# Mutating an antibody Fv against an MmcB-like DNA repair protein

The starting design is an antibody Fv that has no reliably predicted position on its target, the DNA repair protein MmcB-like protein.

Target: MTTKDIEKIAYKHLWAKGRYLVFEVAAPKELVNKYHRERVDLLMYETTGIWRCYEIKNTVADFHSSAKLSFWGDYGYYILNAEIYNKVKDEIPDGIGVWLVYKPNGSKGWMECVKKPKKMKRLCSHEALIFSLMQALSREYKKYRKLIEK

Starting design: VH: QVQLVQSGAEVKKPGASVKVSCKASGYNLEFLLLSWVRQAPGQGIEWMGWITLKNDDENYAQKVQGRVTMTTDRSTSTAYMDLRSLRSDDTAVYYCARLWEYDEDMSEEDESKDVWGQGTTVTVSS VL: DVVMTQSPLSLPVTLGQPASISCRSSQSLQQIPLFNYLNWFQQRPGQSPRRLIYKISNRASGVPDRFSGSGSGTDFTLKISRVEAEDVGFYYCMQRVMGIPTFGGGTKVEIK

Every structure and effect on binding described here comes from computation, not from an experiment. Numbering runs sequentially along each chain rather than following an antibody scheme, and binder residues are marked VH or VL. Each variant is made from, and compared with, the best one so far, called the working design.

## VH K54I

This mutation trades a lysine in CDR-H2 for a branched hydrophobic residue. Without a settled pose, the lysine's partners are unknown. Predicted affinity falls, and the lysine stays. The variant cannot be placed reliably either, so no contacts explain the drop.

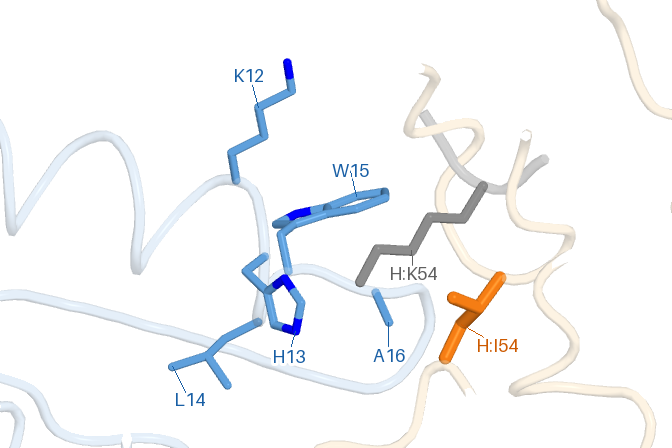
VH K54I near target K12, H13, L14, W15 and A16, with the old side chain gray, the new one orange and target residues blue. Each close-up shows one of several predicted models, with close polar atoms joined by dashes; the text counts only contacts that most of the models share.

## VL R96D

Aspartate reverses the charge of a CDR-L3 arginine whose contacts are likewise undefined. Predicted binding is reduced, so the arginine is retained. The pose remains too uncertain to suggest why.

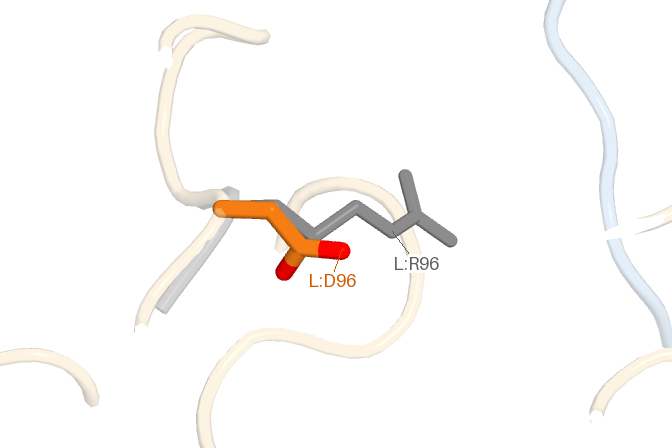
VL R96D, with the old binder laid onto the new pose and no target residue close enough to draw.

## VL M98Q

Also in CDR-L3, a methionine with no assignable partners becomes glutamine, which is similar in length but polar. Predicted affinity rises, and this becomes the working design.

The Fv now has a credible pose, with VL Q98 resting against target Y102 and P104, where a strand leads into a loop. An amide may suit this spot because it can lie against those rings while staying partly hydrated.

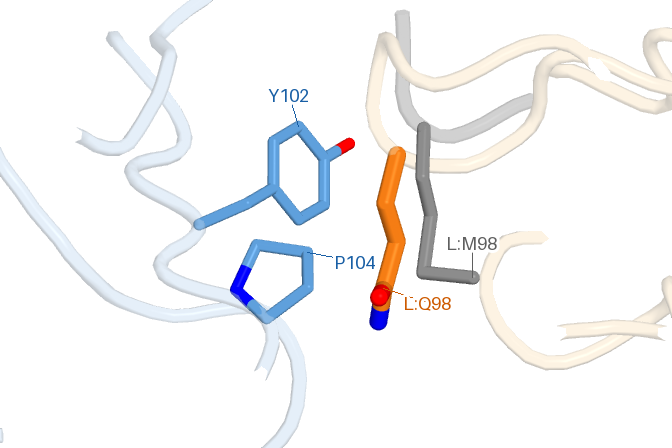
VL M98Q beside target Y102 and P104.

## VH D105S

In CDR-H3, VH D105 forms a salt bridge with target R52. With the smaller, neutral serine, predicted affinity is lower, and the mutation is dropped. The model also loses its defined pose, which suggests that the carboxylate helps orient the loop on a basic part of the target.

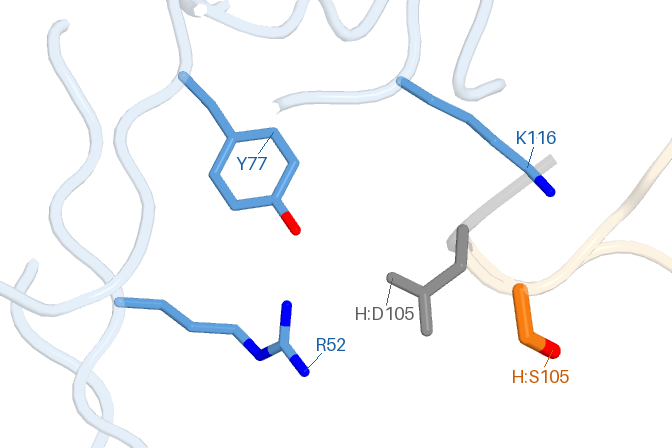
VH D105S with target R52, Y77 and K116.

## VH D57N

VH D57, in CDR-H2, lies against target K12, and asparagine keeps its shape while removing its charge. Predicted binding is improved, so the mutation is carried forward.

VH N57 still touches target K12 and adds a hydrogen bond to its helical neighbor H13. Elsewhere, VH Y102 gains a hydrogen bond to the backbone of target M111, while VH K54 and VH N59 lose their bonds to the target backbone. The benefit may come from the amide, which can donate a hydrogen bond as well as accept one.

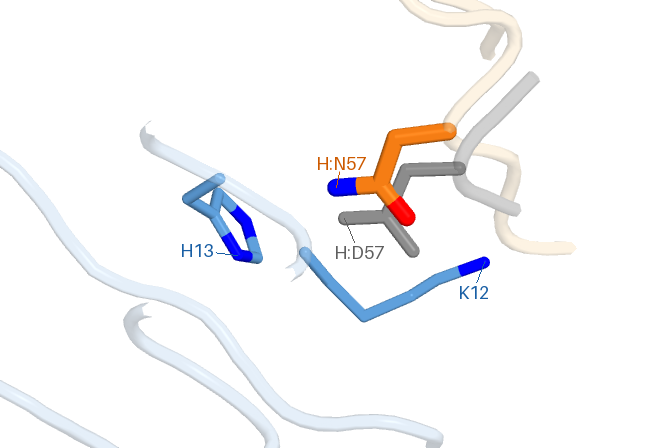
VH D57N next to target K12 and H13.

## VL I32V

VL I32, in CDR-L1, only grazes target Y102, and valine shortens it by one carbon. Predicted binding is essentially unchanged, so the working design keeps isoleucine. The valine settles against target A82 and L100, but these contacts bring no evident net gain.

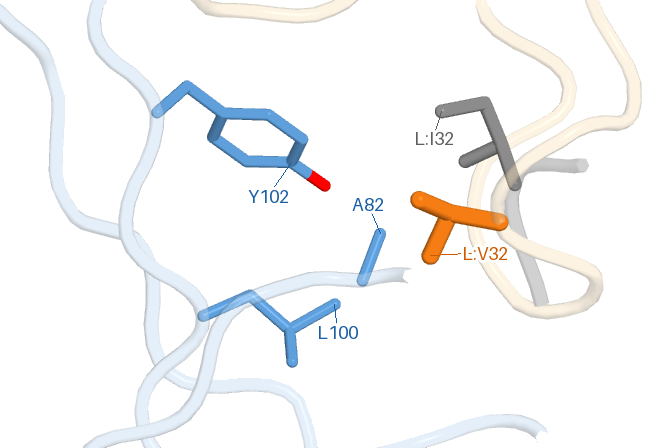
VL I32V among target A82, L100 and Y102.

## VL Q31N

The neighboring VL Q31 has a backbone hydrogen bond with target N86. Shortening it to asparagine lowers predicted affinity, and glutamine stays.

That bond survives, but the one between VH Y102 and target M111 disappears. A subtle shift in how the Fv sits could be responsible, since the local contacts do not explain the result.

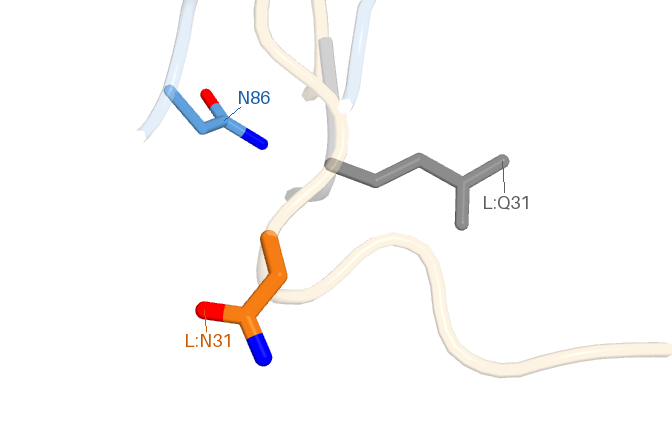
VL Q31N beside target N86.

## VH Y102I

Isoleucine replaces the CDR-H3 tyrosine that leans on target W110 and hydrogen-bonds to the backbone of target M111. The variant has lower predicted affinity and is set aside.

VH I102 contacts target H13 and W110, but its side chain cannot form a hydrogen bond. VH N57 also loses its bond to target H13, and VH E111 comes near the similarly charged target E112. These costs probably outweigh a regained bond from VH N59 to the backbone of target G109.

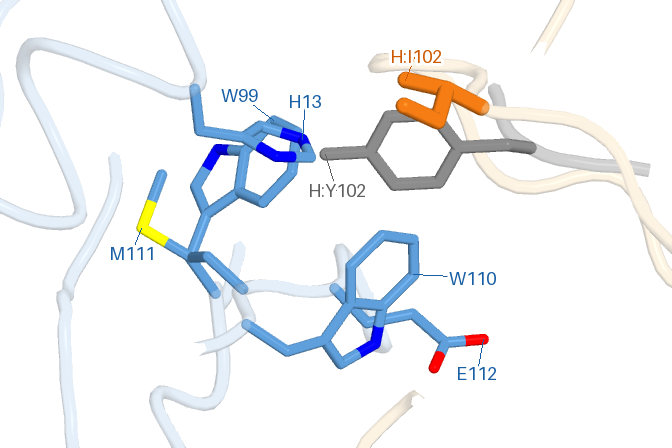
VH Y102I with target H13, W99, W110, M111 and E112.

## VL L34G

VL L34, in CDR-L1, touches target V114, and glycine removes its side chain altogether. Predicted affinity is higher, and the mutation joins the working design.

The glycine makes no lasting contact with the target, while VH D105 now rests against target K116. Less bulk or a freer backbone may let the surrounding loops sit better. A side chain can touch the target without being a net help.

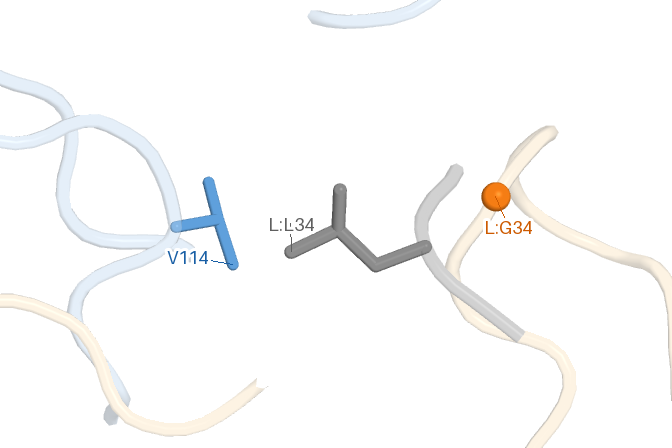
VL L34G near target V114.

## VL Y37E

The CDR-L1 tyrosine VL Y37 lies against target E112 and hydrogen-bonds to it. On changing it to glutamate, predicted affinity falls sharply, so the tyrosine remains.

VL E37 has no steady partner, plausibly because the two carboxylates repel. The disturbance also spreads: VH Y102 loses target W110 and M111, and VH N57 loses its bond to target H13. New contacts, VH E104 with target R52 and VL F35 with target E112, do not compensate.

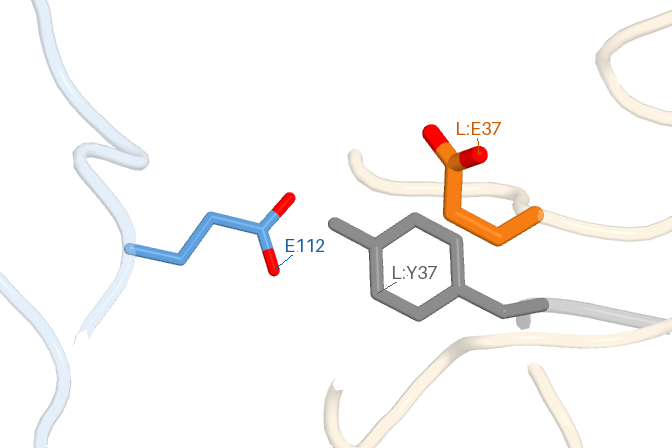
VL Y37E beside target E112.

## VL I32V in the VL G34 background

With glycine two positions away, VL I32 now nestles against target A82, Y85 and L100. Valine is tried again. Predicted binding is improved, and the working design takes the mutation.

Valine touches the same residues, so the contacts alone do not explain the gain. Perhaps the altered loop fits a smaller side chain into this hydrophobic patch more comfortably. The same mutation was neutral before VL L34G, so its value depends on the background.

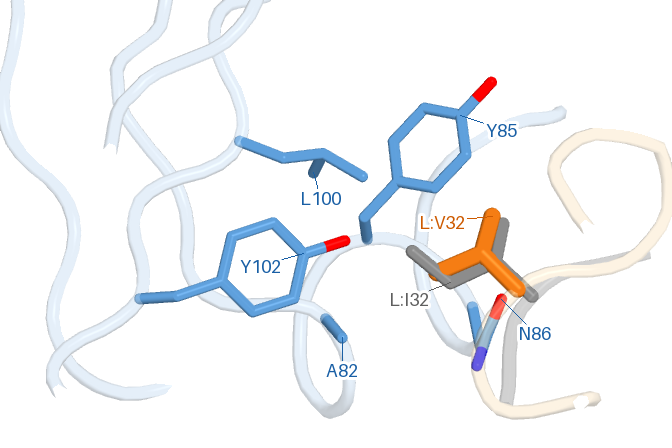
VL I32V with target A82, Y85, N86, L100 and Y102.

## VH N57H

Histidine puts a ring where VH N57 touches target K12 and hydrogen-bonds to target H13. Predicted binding is greatly reduced, and asparagine is kept.

Only the contact with target K12 remains at this position. VH Y102 also loses its bond to target M111, and VH E104 comes away from target W99. The ring is probably too bulky, or differently angled, to stand in for the amide.

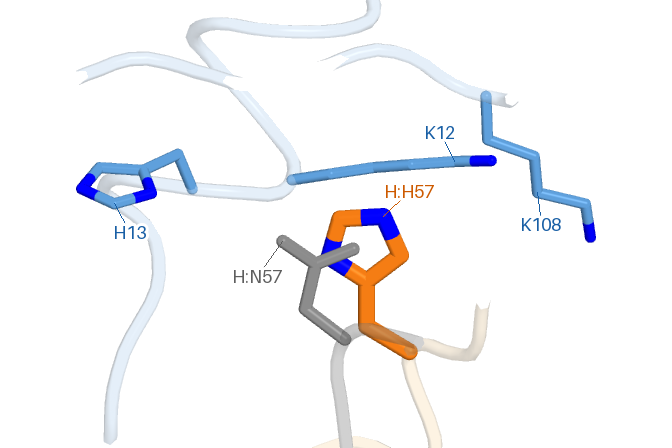
VH N57H near target K12, H13 and K108.

## VH N57D

The same asparagine, with its contacts to target K12 and H13, now reverts to the starting aspartate. Predicted affinity falls, and the reversion is discarded.

VH D57 gains a salt bridge with target K12 but lacks the bond to target H13. VH Y102 switches its hydrogen bond from target M111 to that histidine. Of the residues tried here, only asparagine bonds to target H13 and leaves VH Y102 on the target backbone, an arrangement that seems worth more than the salt bridge.

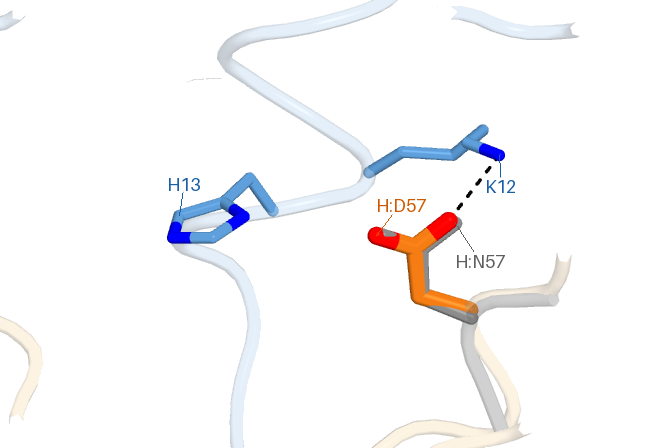
VH N57D next to target K12 and H13.

## VL G99V

VL G99, in CDR-L3, just brushes target W110. With a branched valine in its place, predicted affinity is much lower, so glycine stays. The Fv no longer has a dependable pose. There may be no room for valine beside the tryptophan, or the loop may need a backbone shape that favors glycine.

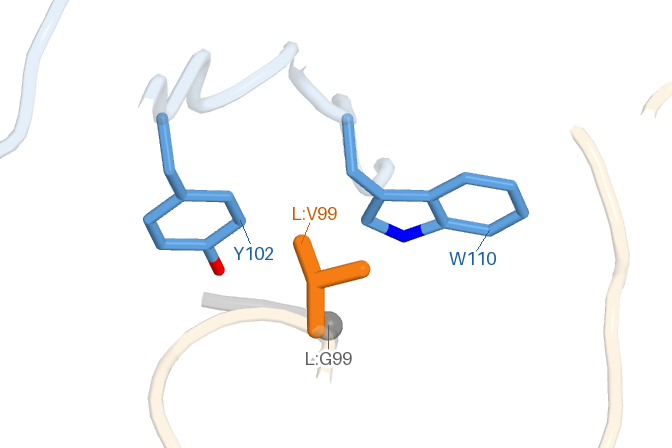
VL G99V with target Y102 and W110.

## VL Y37H

In the current working design, VL Y37 touches target E112 without a hydrogen bond. Substituting histidine leaves predicted binding about the same, and the tyrosine is retained.

VL H37 keeps the contact and adds a hydrogen bond to target E112. Taken with the glutamate variant, this suggests that the position accepts either polar ring but not an acid.

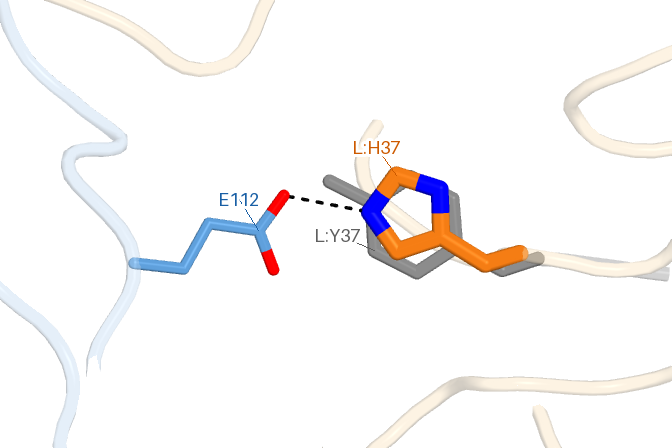
VL Y37H beside target E112.

## VH E104P

VH E104, in CDR-H3, forms a salt bridge with target R19 and rests on target W99. Proline removes the charge and constrains the backbone. Predicted binding is reduced, leaving the working design as it is.

The proline only skims target H13, L14, R19 and W99. VH D105 takes over the salt bridge but leaves target K116. VH Y102 moves from target M111 to H13, and VH N57 loses its bond there. The rearranged loop apparently fits less well, though lost charge and added rigidity cannot be separated.

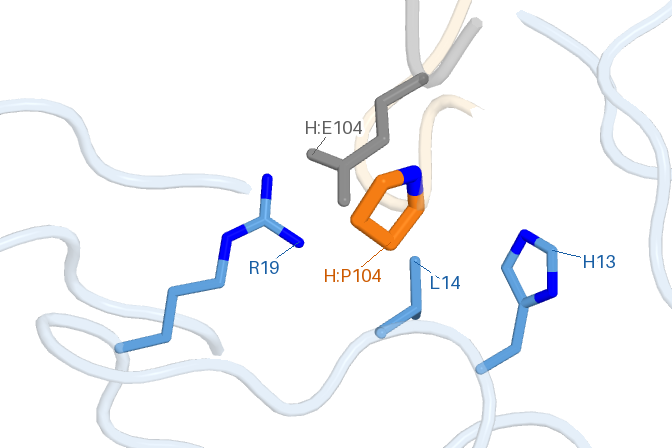
VH E104P near target H13, L14 and R19, with the old binder laid onto the new pose.

## The design with VH D57N and VL I32V, L34G and M98Q

The best design overall carries these four mutations. Its predicted affinity is far higher than at the start, and its interface is modelled with confidence.

Final design: VH: QVQLVQSGAEVKKPGASVKVSCKASGYNLEFLLLSWVRQAPGQGIEWMGWITLKNDNENYAQKVQGRVTMTTDRSTSTAYMDLRSLRSDDTAVYYCARLWEYDEDMSEEDESKDVWGQGTTVTVSS VL: DVVMTQSPLSLPVTLGQPASISCRSSQSLQQVPGFNYLNWFQQRPGQSPRRLIYKISNRASGVPDRFSGSGSGTDFTLKISRVEAEDVGFYYCMQRVQGIPTFGGGTKVEIK

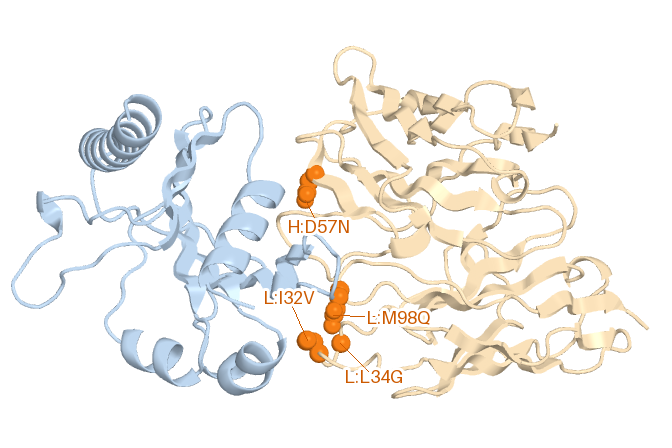
The whole final complex, with the target pale blue, the binder pale orange and side chains that differ from the start as orange spheres.

## What this target wants from a binder

The predictions favor a hydrophobic, largely aromatic cradle for target W110, supplied by VH L33, W50, W100 and Y102. Tyrosine is preferred to isoleucine at VH 102, where it also bonds to the backbone of target M111. Further along that strand, target E112 meets a positive charge from VL R96, a hydrogen bond from VH S107 and a polar ring at VL 37.

Around target K12 and H13, the models favor hydrogen-bonding side chains: VH K54, VH N55 and especially asparagine at VH 57. Acids face the target's basic residues, with VH E58 at target K108, VH E104 at target R19 and VH D105 at target K116. In the light chain, the preferences are a compact hydrophobic residue at VL 32, glycine at VL 34 and 99, and glutamine at VL 31 and 98.

The predictions argue most strongly against an acid at VL 37, histidine at VH 57 and valine at VL 99. More generally, they disfavor changes that pull VH Y102 off the target backbone, even when a new salt bridge appears in exchange.